# Fitting a helical minibinder to a staphylococcal carboxymuconolactone decarboxylase family protein

The chemical problem at this site was to cover a hydrophobic patch without stranding the polar groups around it. The target, a carboxymuconolactone decarboxylase family protein from Staphylococcus, presented a helical surface of isoleucine, valine, leucine and phenylalanine around a glycine. Acidic side chains and a lysine-bearing loop bordered it, and such groups are costly to take out of water unless they find a partner.

Target sequence: MAIVELSDKGHTPYDRILGHVPKIYENWIALGDVLKKEEFLSAELKEEIRKMLAQNNNCLYCKAKGRPEKKFIDDKSIICIGFVDVFITQKGIMPKSSIELLKENLTEQEMVELFVYITFTNCQHQFGSLMSLQPEDGQ

Starting binder sequence: LKKQFEELKKLVEEGRGDLEDLAVLFFRITVIADQEGDKEIYKEAKKWLKIVKKARKEKHKAENQ

All structures and binding outcomes here were computed predictions, with no affinity measurements behind them.

In the starting model, binder helix 2 lay across the patch. Its F27 sat over target G82, surrounded by I79, F83, V86, S98 and L101, with binder V24 and V31 on either side. Helix 3 ran alongside, reaching from target E104 to the loop at F72 and I73. Each step applied one or more mutations to the incumbent, the best design so far. Residues numbered 70 and above belong to the target, and lower numbers to the binder.

## The contact face of helix 2

The first step, E20->Q + V24->M + Q35->F, was predicted to bind more weakly than the start. E20 had rested against target F72, V24 against I81, G82 and D85, and Q35 against P95 with a hydrogen bond to Q90. The mutant could not be placed reliably on the target, so its contacts were unknown. Methionine may have been too long, and phenylalanine could not keep that hydrogen bond, but the effects were inseparable.

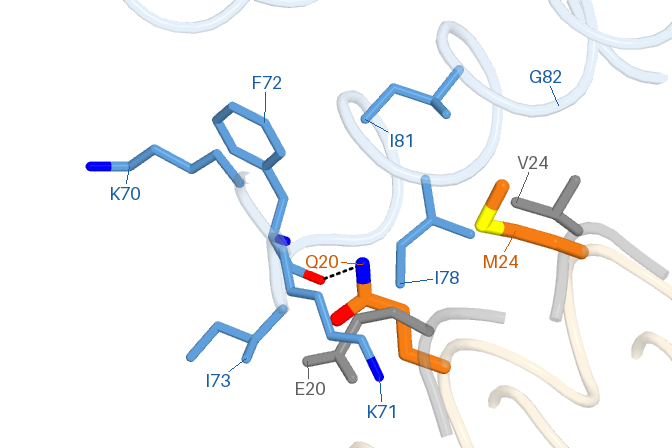
E20->Q and V24->M near target F72, I81 and G82, with old side chains in gray, new ones in orange and target residues in blue. In every panel, a dashed line is a polar contact in that particular model; the text goes by what most predictions agree on, which may be fewer bonds.

V31->L came out behind in the prediction. Valine had fitted among target V86, P95 and S98, whereas the leucine variant had no dependable binding geometry. Both are hydrophobic, so the likely difficulty was shape: leucine reaches farther and branches later.

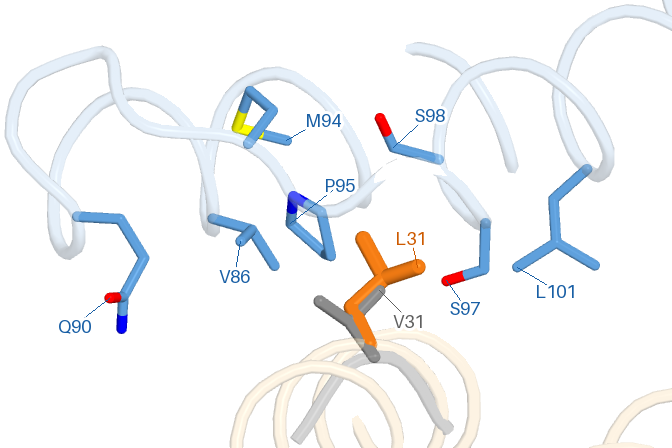
V31->L among target V86, P95 and S98.

With F27->H, predicted binding was weaker. No trustworthy arrangement emerged to replace the phenyl ring's seat over target G82. Histidine is also flat and aromatic, but its nitrogens need hydrogen-bond partners, which this largely nonpolar hollow probably supplied poorly.

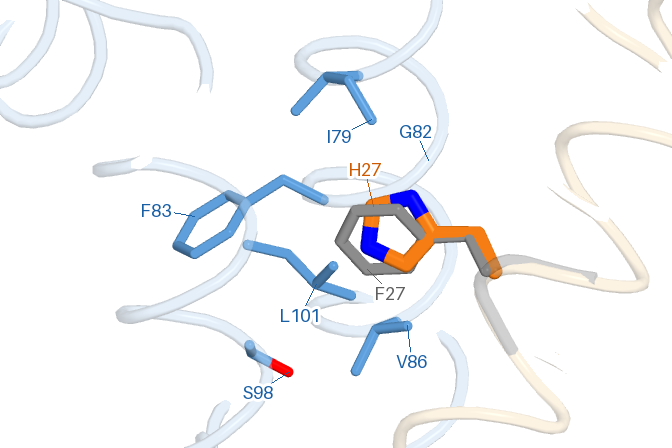
F27->H beside target I79, G82, F83, V86 and L101.

D34->N was expected to hurt. The aspartate had touched target S97 and hydrogen-bonded to it, while the mutant's placement was uncertain. Asparagine has nearly the same shape, suggesting that the charge mattered, perhaps because a carboxylate is the stronger acceptor for serine.

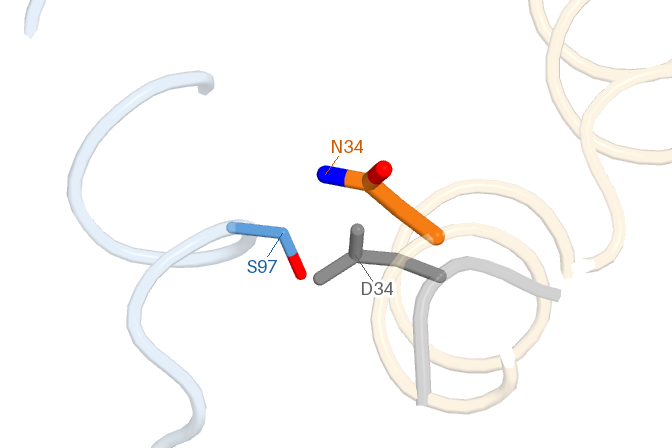
D34->N next to target S97.

E20->R + A23->V + R28->K was predicted to destabilize the complex. Originally E20 met target F72, A23 grazed I78, and R28 formed a salt bridge with D85. The new contacts could not be established. Arginine near target K70 and K71 might have been repelled, though added bulk at 23 or shorter reach at 28 could also have contributed.

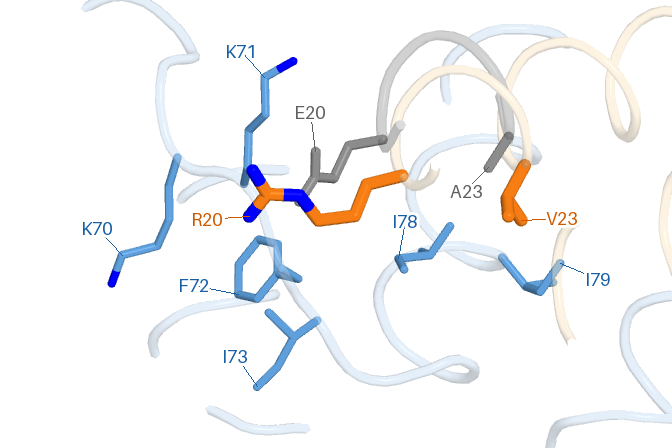
E20->R and A23->V near target K70, K71, F72 and I78.

## The hydrophobic patch and its borders

Y42->F left predicted binding about the same, and the starting design remained the incumbent. This helix 3 tyrosine had only brushed target S97 and E100, and phenylalanine still brushed S97. Elsewhere, T30 lost its packing against L101 and K53 against I78. The hydroxyl apparently contributed little.

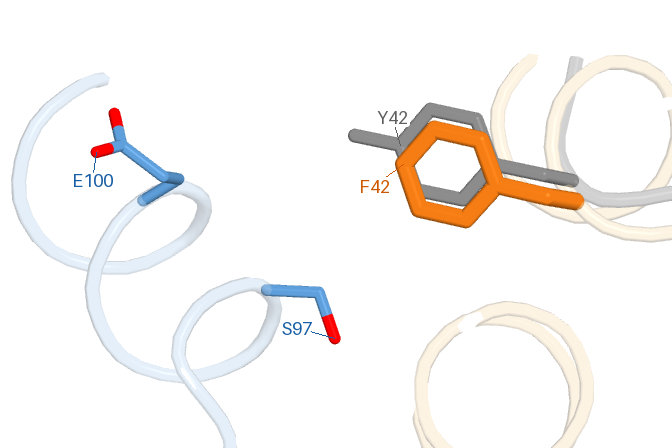
Y42->F near target S97 and E100.

E20->D + F27->Y + I32->N came out far behind in the prediction. It altered the contact with target F72, the central ring and a glancing contact between I32 and Q90, and gave no credible docked structure. Burying tyrosine's hydroxyl in the nonpolar hollow was a plausible cost, although this step did not isolate it.

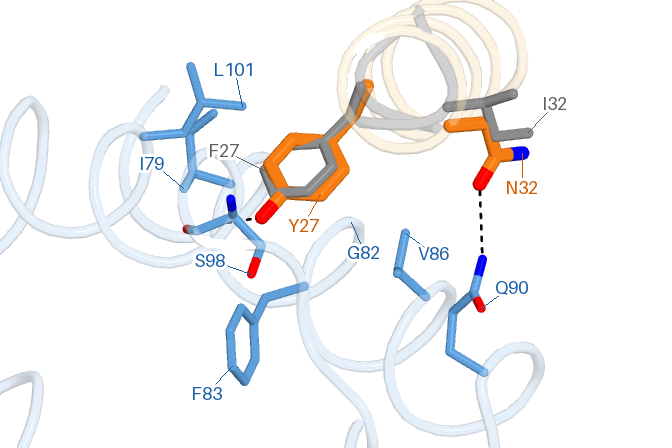
F27->Y and I32->N with target G82, F83, V86, Q90 and L101.

Predicted binding was weaker for E20->Q + D21->E + Q35->F. D21 had formed a salt bridge with target K70, beside the contact between E20 and F72, and the mutant model was too uncertain to show whether either survived. As in the first step, position 35 lost the amide that bonded to Q90. Both steps also contained E20->Q, so they could not distinguish those two mutations.

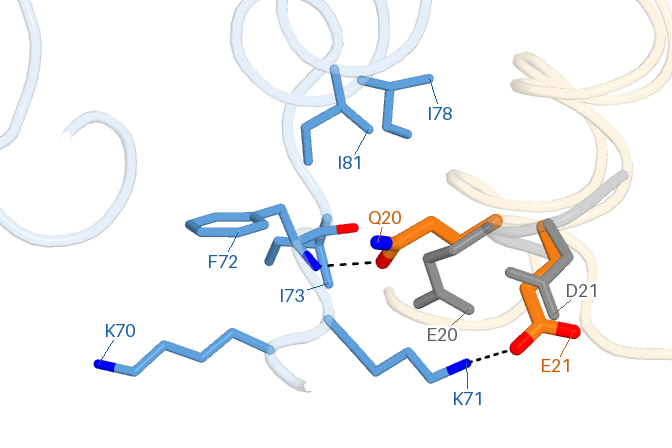
E20->Q and D21->E beside target K70, K71 and F72.

## Where helix 3 meets the target

T30->V + K46->R + R56->H made no appreciable difference to the prediction and was not kept. Valine lay against target L101 as threonine had. Arginine preserved the salt bridge to E104, though not lysine's packing on L101. H56 reproduced both the hydrogen bond to the F72 backbone and the contacts with I73 and I78. The new side chains seemed to do much the same jobs as the old.

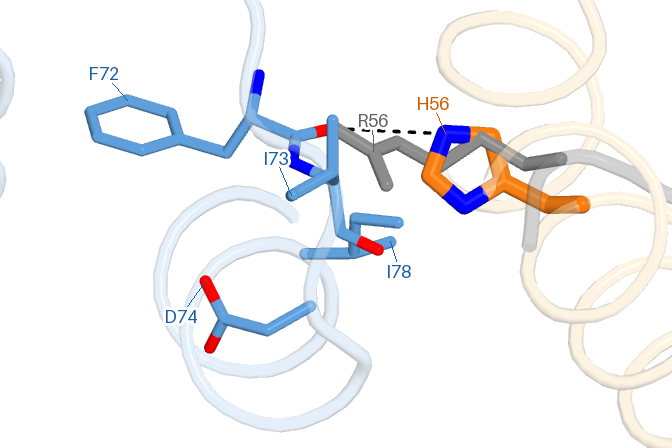
R56->H beside target F72, I73 and I78.

T30->D + K53->H + R56->M was predicted to bind more weakly. K53 had stretched along target D75, I78 and I79 and hydrogen-bonded to N105. With no reliable model of the new complex, chemistry suggested several possible costs: histidine lacked that reach, aspartate put a charge by L101, and methionine's side chain could not donate a hydrogen bond to the F72 backbone.

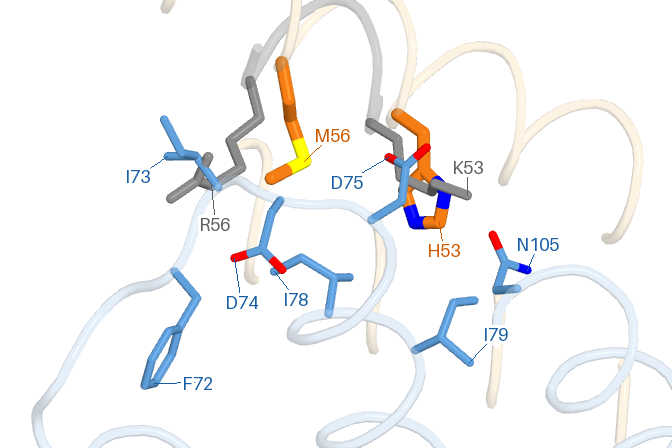
K53->H and R56->M near target F72, D75, I78 and N105.

## Around target V86 and P95

E20->W + R28->Y + V31->L was expected to hurt badly. The binder no longer had a well-defined position on the target. Tyrosine removed the charge that had paired with D85, tryptophan added bulk by F72, and leucine beside V86 and P95 had already been unfavorable alone. The larger loss suggested that leucine was not the only problem.

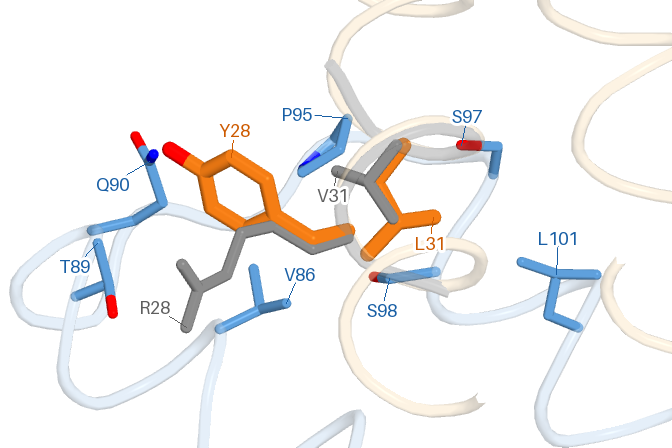
V31->L and R28->Y near target V86, T89, Q90 and P95.

For A23->R + F27->V + K46->R, predicted binding was much weaker. New contacts could not be assigned, but valine would probably leave much of the space over target G82 empty, and arginine at 23 would bring a long, charged chain toward I78. K46->R was a less likely cause, having kept the E104 salt bridge in an earlier combination.

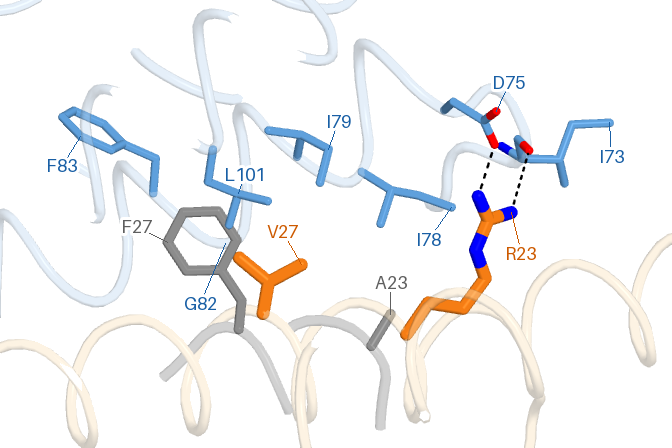
F27->V and A23->R with target I78, I79, G82 and F83.

F27->W + Q35->Y + K53->S was predicted to destabilize the complex severely, and it yielded no convincing arrangement. Tryptophan may have overfilled the space that held phenylalanine. However, tyrosine also replaced the amide bonded to target Q90, and serine was presumably too short to cover I78 and I79, so ring size could not take all the blame.

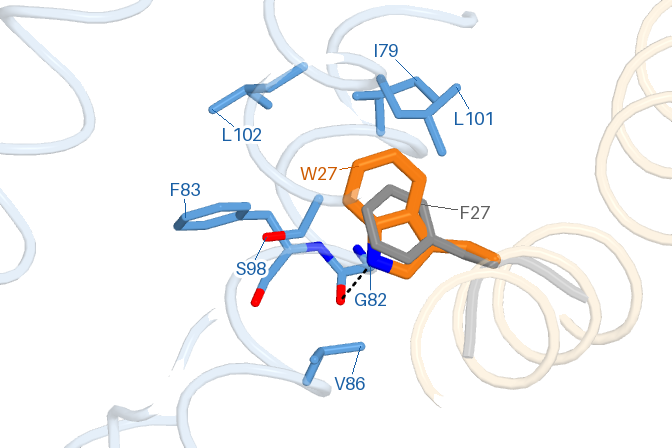
F27->W among target I79, F83, V86, S98 and L101.

Q35->H alone came out behind in the prediction. Glutamine had combined a hydrogen bond to target Q90 with packing against P95, while histidine's contacts remained unresolved. Every ring tried here, polar or not, had appeared in a losing design, consistent with a need for glutamine's flexible reach, though only histidine was tested singly.

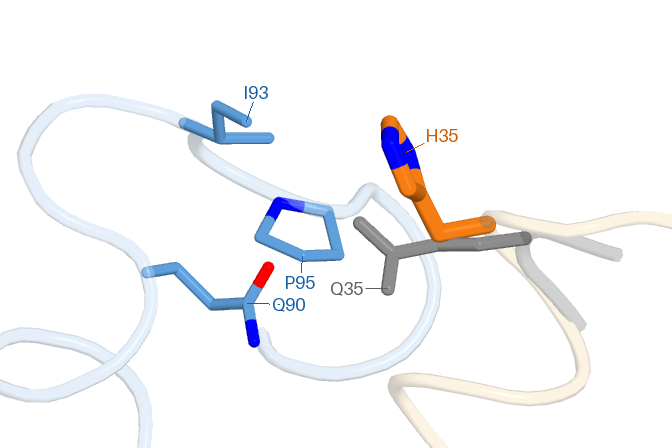
Q35->H near target Q90, I93 and P95.

## The target's lysine loop and adjoining helix

E20->Q alone was predicted to bind more tightly, and it became the incumbent. Where glutamate had simply leaned on target F72, glutamine lay against K71 and hydrogen-bonded to the F72 backbone. Binder D18 also gained packing and a salt bridge with K71. An amide can donate a hydrogen bond as a carboxylate cannot, which may have seated the loop better. In hindsight, the earlier losses involving E20->Q probably came from the accompanying mutations.

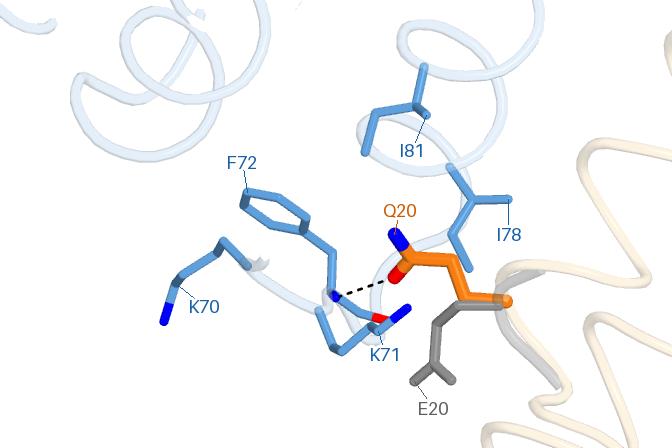
E20->Q beside target K70, K71 and F72.

On that background, K2->R + K53->M + H60->Y came out far ahead in the prediction, and all three were carried forward. In the incumbent, K53 had contacted target D75 and I78 and hydrogen-bonded to N105. Methionine gave up that bond but covered I79 as well as D75 and I78. Y60 rested on I73 as histidine had, binder K57 gained a contact with I73, and position 2 had no persistent target contact before or after. Better nonpolar coverage of the isoleucines was a reasonable explanation, but no single mutation could be credited.

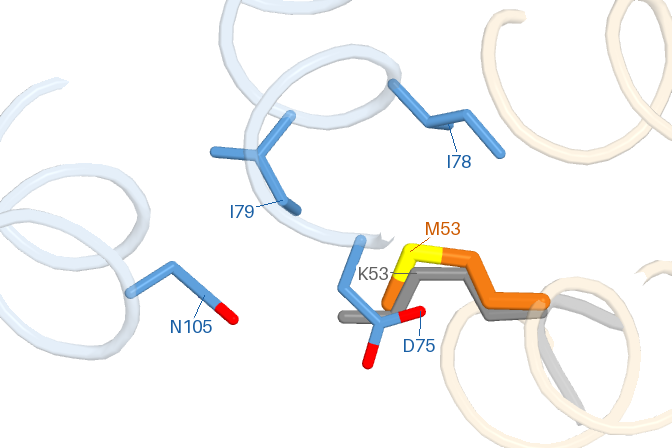
K53->M against target D75, I78, I79 and N105.

V24->R + F27->H + K57->E made predicted binding far weaker than the new incumbent's. R24 gained a salt bridge with target D85 but left G82. H27 retained I79, G82 and L101 while losing F83, V86 and S98. E57 lost the salt bridge to D75 and only skimmed I73. Elsewhere, Q20 gained a hydrogen bond to the K70 backbone, and D21 lost the salt bridge it had by then formed with K71. The new polar contacts apparently could not offset a poorly filled center and a like charge near D75.

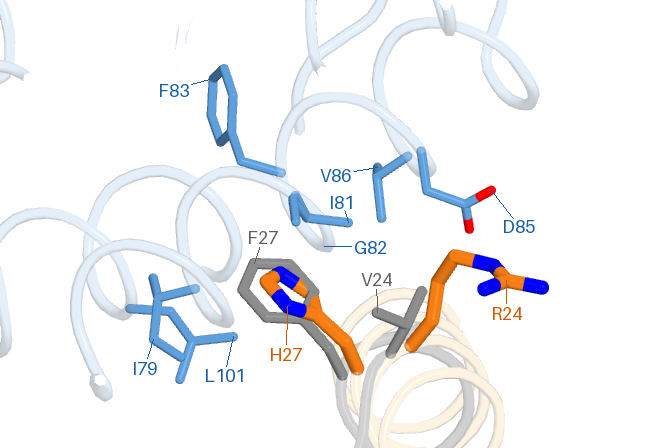
F27->H and V24->R with target G82, F83, D85, V86 and L101.

## The surface lysines of helix 3

K43->R left the prediction essentially unchanged and was not adopted. Neither side chain made a lasting contact with the target, and the positive charge was conserved.

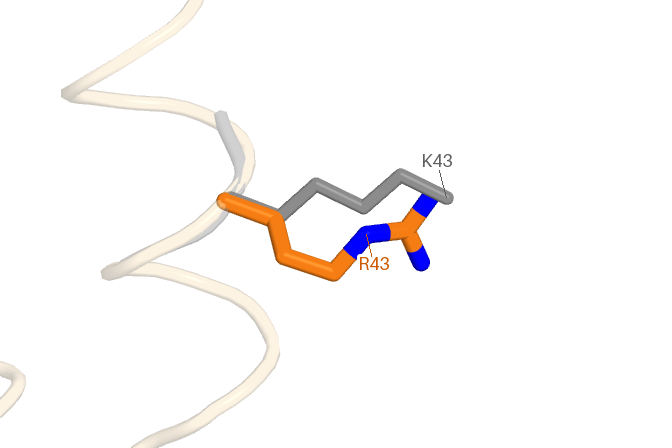
K43->R on the binder, with no target residue close enough to draw.

K47->R came out about level in the prediction, so the incumbent stood. Neither lysine nor arginine engaged the target steadily here, which presumably left the exchange little to affect.

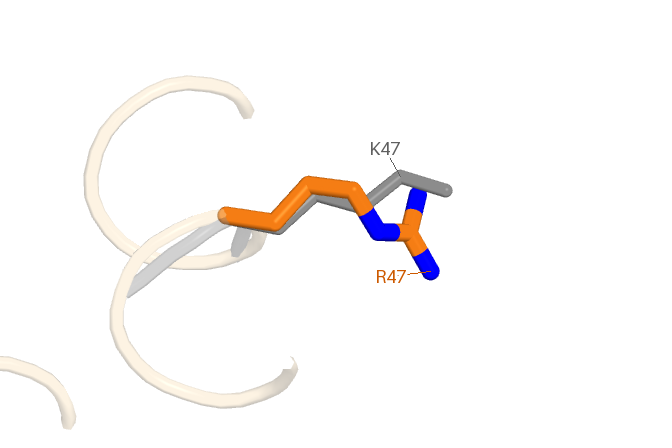
K47->R on the binder, with no target residue within drawing range.

## The whole interface

The best design carried K2->R + E20->Q + K53->M + H60->Y. It was predicted to bind much more tightly than the start, and its interface was modelled with confidence.

Final binder sequence: LRKQFEELKKLVEEGRGDLQDLAVLFFRITVIADQEGDKEIYKEAKKWLKIVMKARKEKYKAENQ

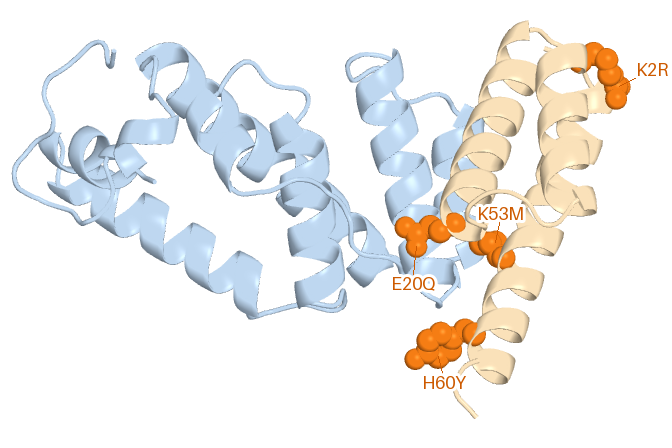
The final complex, with the target in pale blue, the binder in pale orange and side chains that differ from the start as orange spheres.

The predictions favored a closely fitted hydrophobic center: phenylalanine at binder position 27 over target G82, flanked by compact valines at 24 and 31. Every design that replaced one of these fell behind, although only F27->H and V31->L were tested alone. Around that center they favored keeping matched polar partners, with R28 at target D85, D34 by S97, Q35 at Q90, and positive charges at 46 and 57 facing E104 and D75.

At the target loop, the preferred arrangement was a neutral amide at 20 and a hydrogen-bond donor at 56 for the F72 backbone, with D18 and D21 pairing with K71. Along the target isoleucines, the predictions favored methionine at 53 and tyrosine at 60, on the evidence of one combined step. They offered no reward for swapping lysine for arginine at 43 or 47. They argued against polarity or a change of size at 27, extra bulk at 31, loss of the charge at 34, rings at 35 and, more tentatively, acidic side chains facing target L101 or D75.